Mutating a nanobody against an SDR family oxidoreductase

The target is an SDR family NAD(P)-dependent oxidoreductase from Eubacteriales.

Target sequence: MEKRKYIVITGASSGIGWAMAKAFAERGKHLILIARRLERLEALKSEILKDHPQLNILVKAADLSQLVNVYQVYDELKTNFIEVWINNAGFGNYAGVADQDLKKIETMLHLNVEALTIFSSLYVRDYCNVDGTQLINVSSAGGLYHCPRGGYLLRRKILCEQFHRRVVPGT

Starting nanobody, numbered sequentially along the chain: EVQLVESGGGLVQPGGSLRLSCAASGGTSSINIMGWFRQAPGKEREFVAAIDLSDGSTAYADSVKGRFTISADNSKNTAYLQMNSLKPEDTAVYYCAKHRSYFFEDWGQGTLVTVSS

Computed backbone of the complex, before any changes:
Amino acid sequence: MEKRKYIVITGASSGIGWAMAKAFAERGKHLILIARRLERLEALKSEILKDHPQLNILVKAADLSQLVNVYQVYDELKTNFIEVWINNAGFGNYAGVADQDLKKIETMLHLNVEALTIFSSLYVRDYCNVDGTQLINVSSAGGLYHCPRGGYLLRRKILCEQFHRRVVPGT
Amino acid sequence: EVQLVESGGGLVQPGGSLRLSCAASGGTSSINIMGWFRQAPGKEREFVAAIDLSDGSTAYADSVKGRFTISADNSKNTAYLQMNSLKPEDTAVYYCAKHRSYFFEDWGQGTLVTVSS
Repeated sequence: MEKRKYIVITGASSGIGWAMAKAFAERGKHLILIARRLERLEALKSEILKDHPQLNILVKAADLSQLVNVYQVYDELKTNFIEVWINNAGFGNYAGVADQDLKKIETMLHLNVEALTIFSSLYVRDYCNVDGTQLINVSSAGGLYHCPRGGYLLRRKILCEQFHRRVVPGT
Repeated sequence: EVQLVESGGGLVQPGGSLRLSCAASGGTSSINIMGWFRQAPGKEREFVAAIDLSDGSTAYADSVKGRFTISADNSKNTAYLQMNSLKPEDTAVYYCAKHRSYFFEDWGQGTLVTVSS
């Protein structure tokens, strides 16, 4: 039996993640959609299945600000073949953060980098020698980060430099 | 340098219980997550459970939820895995691991758990 191939999208229930999920569905790709709010994931799944009832769409509601949940989510996916892993979760609205919220900014930056780094490491560990697979890291600010093997990061506005190669946005 | 010492493995009948311990010594880390992985003969190492010592949050593999409980004693830098309702498929070498930065990089030598009548 041939393994079904999935595209994993974190942060799938809004913004760029939502748009990517719909775009991959138009290409006939099976999806695993990860975000914090289950109701938004189920709404997106229902919307896609209206037009593409043949697709398998799995939803995983998880709070990735708790790093142990990254390992649990990844374990739950171990029986699925993941053709493309897209990290798009944990991006905040940088333009709206007040000066007094420096601790909030630092927390948000750590959550974004930490979860993304762990998912990237796990995927590369398991898929770096598997042909036809990609790792894509997406920035809500249009930045691009290069991760080891498997893909390109999209550029984003940089809040933390320590764990990725980053391209500063040209805005 | 981090050293991890596991204990508590052994032979147990199906339905029985064991408690594994993992004492960590040496090293410091800004991320303080300890975890248990297991490897059955001929299979790949798989995640079992993790605990973040900074806030007490826990996660479990689906195969062990409701049967295994991870806990920690921060004053002793020790993680515990309480394994209840053991099944033959739980037979494996259990490895303790500790995060360094963003990866489980420090590993114990493993302790064998055999579930057999």

All structures and outcomes here are computed predictions, and none has been tested by experiment.

The first variant changes the binder's Ile51 to Met, in CDR2, and the modelled interaction gets weaker. Ile51 only grazes the target's Val68, yet with Met the nanobody has no reliable placement on the target. So faint a contact does not explain the loss. The branched Ile may matter for supporting the loop itself. The starting design remains the parent, the best design so far, on which the next mutation is made.

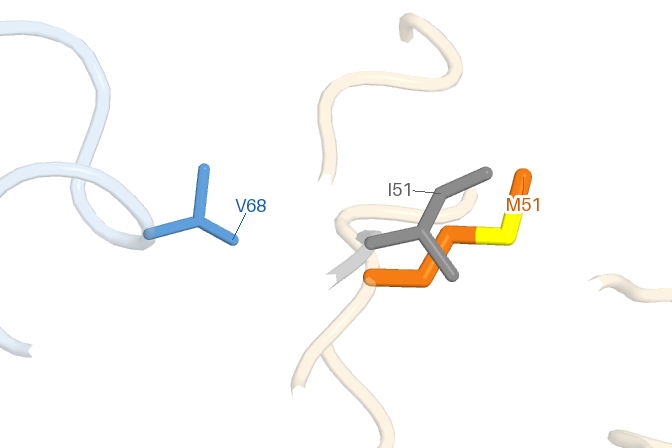
Ile51 to Met near the target's Val68, with the old side chain in gray, the new one in orange and target residues in blue. Throughout, dashed lines are the polar contacts of just the one model drawn; the text goes by what most predictions agree on, which may be fewer bonds.

In CDR3, mutating Phe103 to Tyr gives a poorer predicted binder. The Phe ring lies against Ser121 on a target helix, whereas the Tyr variant cannot be positioned with confidence. Tyr adds only a hydroxyl, so this spot may lack room or a partner for a polar tip. Phe stays.

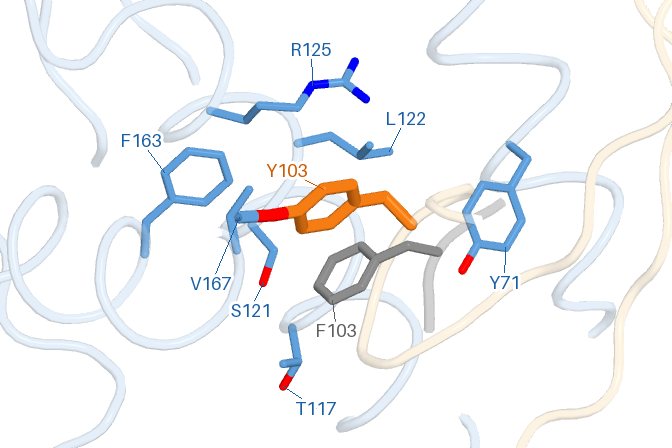
Phe103 to Tyr, with target residues including Thr117, Ser121, Leu122 and Arg125.

Next door, Tyr102 to Glu weakens the modelled interaction. Tyr102 rests on the target's Thr117, and with Glu no dependable pose emerges. The mutation trades a broad ring for a negative charge near the target's Glu114, and either change could be costly. The parent is unchanged.

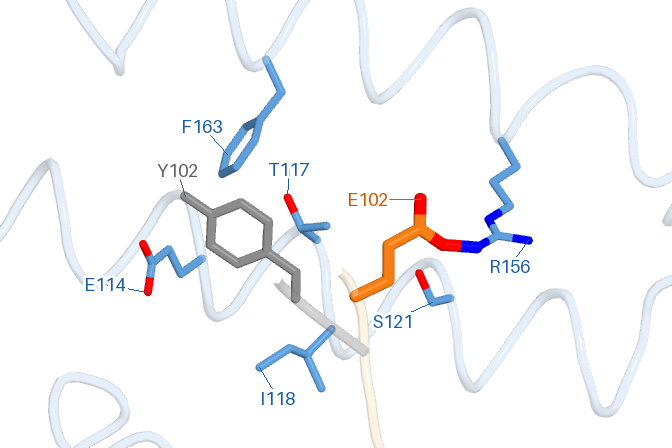
Tyr102 to Glu, with target residues including Glu114, Thr117 and Ile118.

With Phe103 to Ala, the nanobody is a poorer predicted binder, and its placement is again uncertain. A methyl group cannot cover the target's Ser121 as the ring does. Together with the Tyr result, this suggests that the position needs a side chain both large and nonpolar, and the parent keeps Phe.

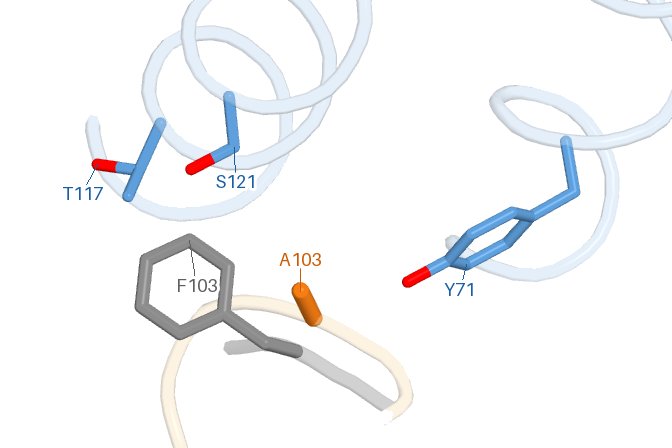
Phe103 to Ala, laid onto the earlier design's pose, with the target's Tyr71, Thr117 and Ser121.

Changing Ile31 to Arg, in CDR1, makes the modelled interaction stronger. Ile31 touches the target's Leu67 and Glu114 but has nothing to offer a carboxylate. Arg forms a salt bridge with Glu114, the likely source of the gain. Elsewhere, the binder's Phe103 picks up a contact with the target's Arg166, while the binder's Ile33 leaves the target's Val68. This variant becomes the parent.

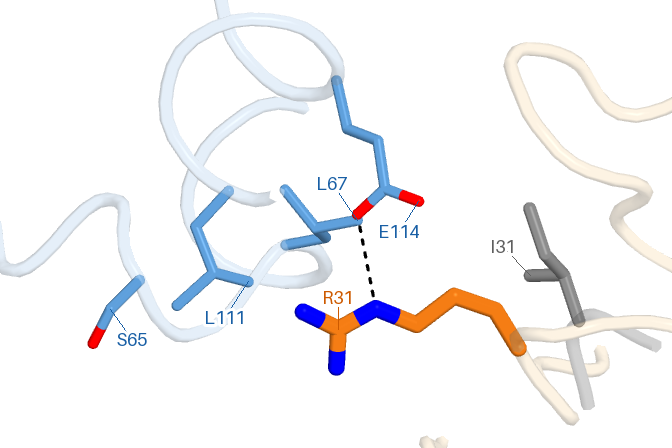
Ile31 to Arg, with the target's Ser65, Leu67, Leu111 and Glu114.

On this parent, Tyr102 to Lys yields a poorer predicted binder. The ring lies across the target's Val113, Glu114 and Thr117, while Lys merely brushes Glu114, Thr117 and Ile118, forming no salt bridge despite its charge. The binder also loses the contact of Ala50 with the target's Val68, and both the Tyr60 backbone hydrogen bond and the Lys65 contact with the target's Gln72. A thin, flexible chain seems a poor substitute for the ring, and Tyr is retained.

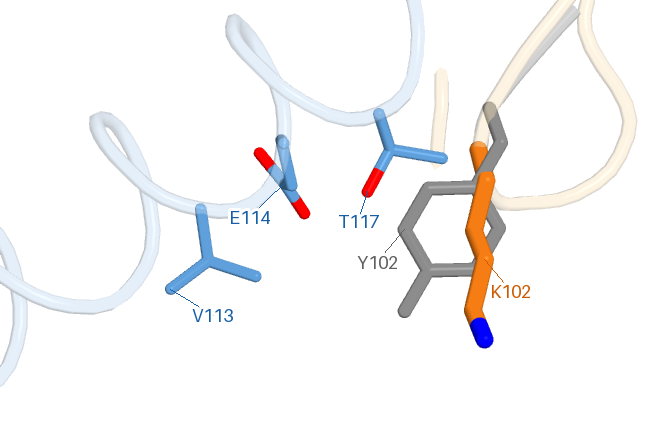
Tyr102 to Lys, with the target's Val113, Glu114 and Thr117.

The next variant combines Asp55 to Asn with Thr58 to Ser, both in CDR2, and is a better predicted binder. Asp55 has no lasting target contact, but Asn55 hydrogen bonds to Gln66 in a target loop, and the binder's Ser57 now does so too. Position 58 skims the target's Val68 and Asn69 as either Thr or Ser, and the binder's Phe103 gives up its contact with the target's Arg166. An amide can both donate and accept hydrogen bonds, which makes Asn a plausible partner for Gln, but the effects of the two mutations cannot be separated. Both are carried forward.

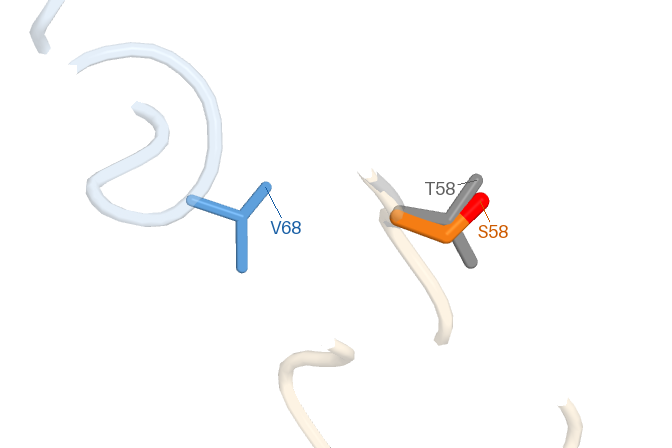
Thr58 to Ser, with the target's Val68.

When Tyr102 to Ile is paired with Phe104 to Tyr in CDR3, the modelled interaction gets much weaker. The pose shifts, and position 102 moves from the target's Glu114 and Thr117 to Ile118, with a backbone hydrogen bond to the target's Tyr71. Phe104 had rested against Tyr71, but Tyr104 finds no stable partner. The binder's Phe47 moves from Tyr71 to the target's Gln72, and Phe103 reaches the target's Leu122. The salt bridge from binder Glu46 to target Lys78 breaks, as does the backbone bond from binder Tyr60 to Gln72. Losing both original ring contacts may be the problem, though neither mutation can be blamed alone. Neither is kept.

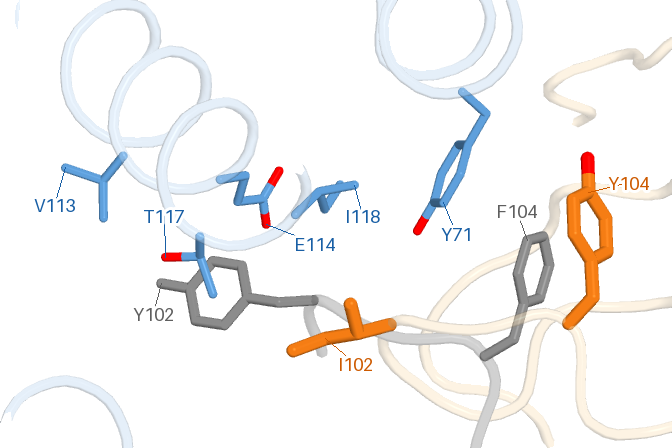
Tyr102 to Ile and Phe104 to Tyr, with the target's Tyr71, Val113, Glu114, Thr117 and Ile118.

Tyr102 to Lys is now made on the parent carrying Asn55 and Ser58, and the result is a poorer predicted binder. Where Tyr touches the target's Glu114 and Thr117, Lys holds only Thr117. In the framework, Glu46 loses its salt bridge to the target's Lys78, and Tyr60 and Lys65 let go of the target's Gln72. The similar result in two backgrounds suggests that the ring helps seat the whole nanobody, so Tyr stays.

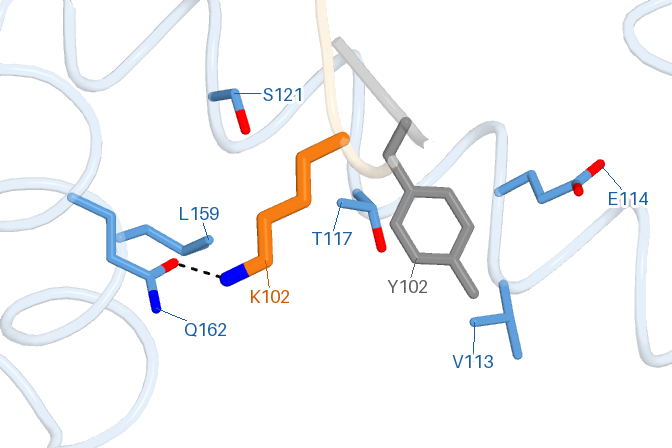
Tyr102 to Lys, with target residues including Val113, Glu114 and Thr117.

At the start of CDR3, His99 to Leu strengthens the modelled interaction. His hydrogen bonds to the target's Tyr71 and lies against both it and Ile118. Leu keeps only a nonpolar contact with Tyr71, and the nanobody settles into a shifted pose. The backbone of binder Arg45 now hydrogen bonds to the target's Lys78, replacing the Glu46 salt bridge. Binder Phe47 moves from Tyr71 to the target's Gln72 and gains a backbone hydrogen bond to the target's Asp75, while binder Tyr60 loses its bond to Gln72. Giving up a hydrogen bond can evidently pay, perhaps because Leu suits the aromatic surface and lets the framework sit differently. This is the new parent.

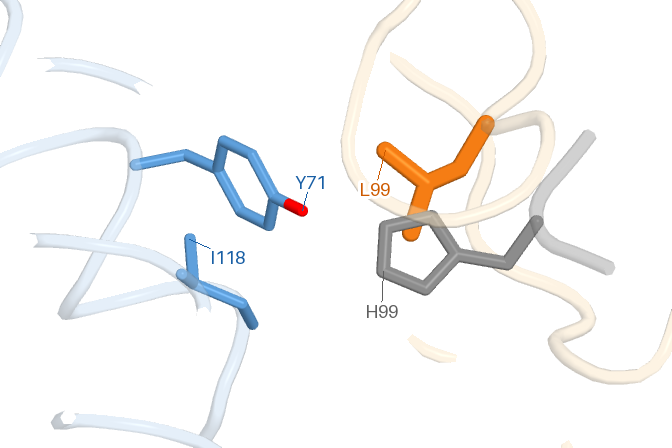
His99 to Leu, with the target's Tyr71 and Ile118.

Enlarging Ala50 to Met in CDR2 produces a poorer predicted binder. Ala touches the target's Val68, and Met extends to Tyr71 as well. The binder's Tyr60 regains its backbone bond to the target's Gln72, but Arg45 and Phe47 lose theirs to the target's Lys78 and Asp75. Even though binder Lys65 moves away from the like-charged target Lys60, the balance is unfavorable. The extra bulk probably disturbs the framework's fit, and Ala is kept.

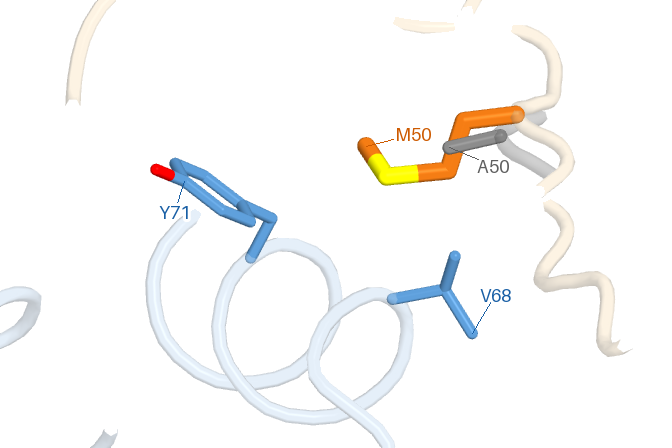
Ala50 to Met, with the target's Val68 and Tyr71.

Back in CDR1, Arg31 to Lys makes the modelled interaction weaker. The nanobody adopts a different pose, in which the salt bridge to the target's Glu114 is gone and Lys31 sits near the target's Arg27, another positive charge. Charge alone seems insufficient here. The longer reach of Arg and its flat guanidinium group, which can offer several hydrogen bonds, may be what holds Glu114. Arg remains.

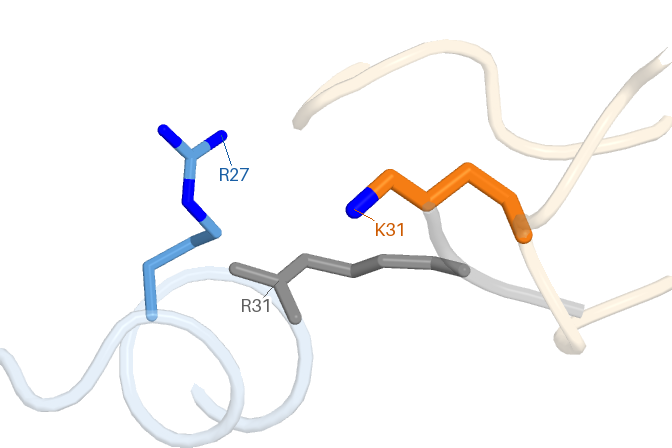
Arg31 to Lys, with the old binder laid onto the new pose and the target's Arg27 drawn.

A variant with Ala59 to Val in CDR2 and Leu99 to Ile in CDR3 is a poorer predicted binder. Val keeps the contacts of Ala with the target's Val68 and Gln72 and adds Asn69, while Ile, like Leu, touches the target's Tyr71. The binder's Ile33, Tyr60 and Tyr102 gain contacts with the target's Tyr71, Gln72 and Ser121, respectively. However, binder Phe47 loses its hold on target Asp75, hydrogen bond included, and binder Ala50 leaves Val68. Both new residues branch close to the backbone, and either might spoil a snug fit. The parent stands.

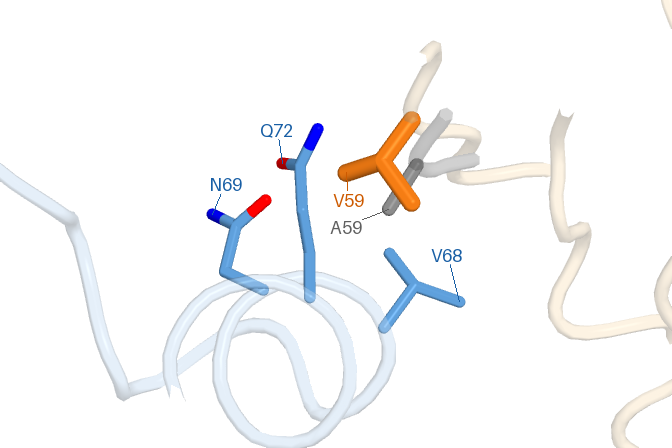
Ala59 to Val, with the target's Val68, Asn69 and Gln72.

Making Phe103 to Asp together with Phe104 to Val leaves the modelled interaction far weaker. In the parent, Phe103 lies against the target's Ser121, Leu122 and Arg125, and Phe104 against the target's Tyr71. Neither replacement keeps a consistent contact, so Asp does not pair with Arg125. As the pose shifts, the binder's Arg100 gains a backbone hydrogen bond to Tyr71, while Tyr102 loses its own, along with its contact with the target's Ile118. Removing both rings probably strips CDR3 of much of its nonpolar grip, and the variant is dropped.

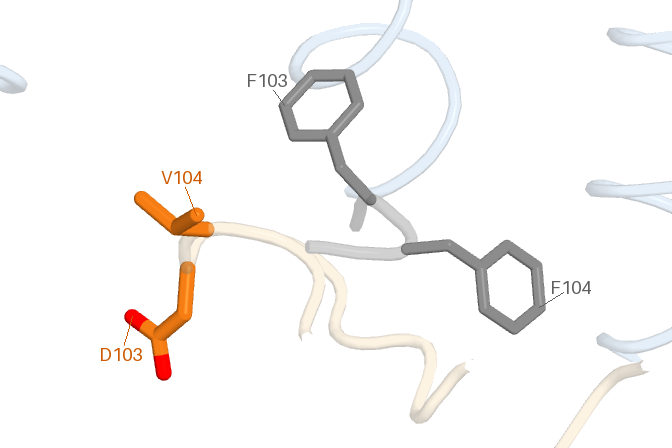
Phe103 to Asp and Phe104 to Val, with the old binder laid onto the new pose and no target residue close enough to draw.

Combining Ser58 to Glu with Phe103 to Ala gives a poorer predicted binder. Glu58, like Ser, hardly meets the target's Val68 and Asn69. Ala103 abandons the target's Ser121, Leu122 and Arg125 and only grazes Tyr71. The binder's Lys65 is no longer close to the target's Lys60, but this does not compensate. The earlier result with Ala103 alone points to the missing ring, although Glu58 may contribute. Neither mutation is adopted.

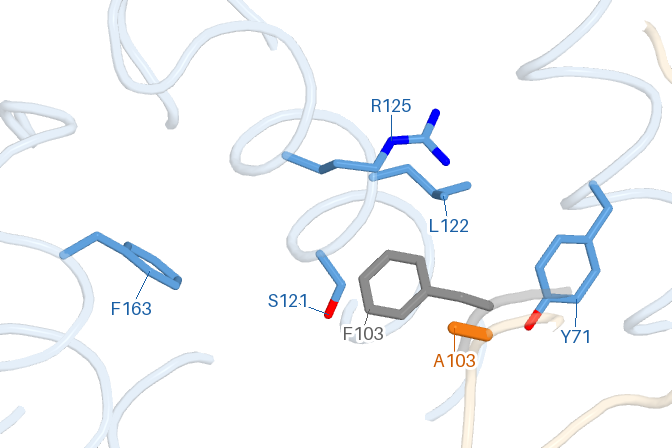
Phe103 to Ala, with the target's Tyr71, Ser121, Leu122, Arg125 and Phe163.

The best design overall carries Ile31 to Arg, Asp55 to Asn, Thr58 to Ser and His99 to Leu. It is a far better predicted binder than the starting nanobody, though its modelled interface is only moderately certain.

Final sequence: EVQLVESGGGLVQPGGSLRLSCAASGGTSSRNIMGWFRQAPGKEREFVAAIDLSNGSSAYADSVKGRFTISADNSKNTAYLQMNSLKPEDTAVYYCAKLRSYFFEDWGQGTLVTVSS

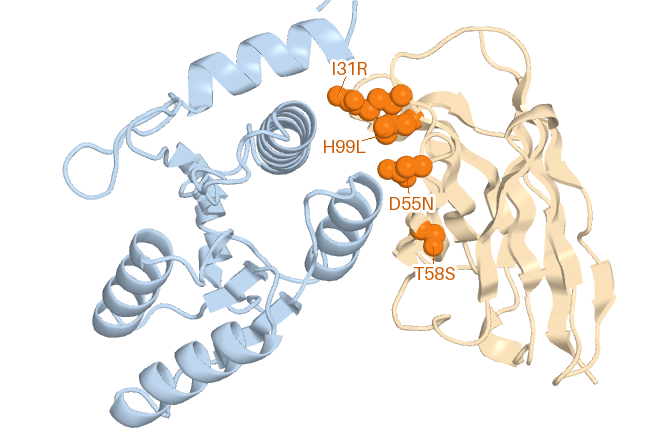
The whole final complex, with the target in pale blue, the binder in pale orange and the side chains that differ from the start as orange spheres.

On this largely helical target surface, the predictions favor a nonpolar and aromatic CDR3. The binder's Leu99 and Phe104 meet the target's Tyr71, Tyr102 covers the target's Thr117 and Ile118, and Phe103 lies against the target's Ser121, Leu122 and Arg125. Around this patch, they favor Arg at binder position 31 for the target's Glu114, and Asn55 and Ser57 for the target's Gln66, with Asn55 tested only alongside Ser58. Small residues at binder positions 50 and 59 appear to suit the target's Val68 and leave the framework backbone able to reach the target's Asp75 and Lys78.

The predictions argue against a charge at binder position 102, a smaller or more polar residue at 103, Lys at 31, and Met at 50 or 51. They also caution against judging a mutation by its added contacts alone, since a local gain can come with losses elsewhere in the interface.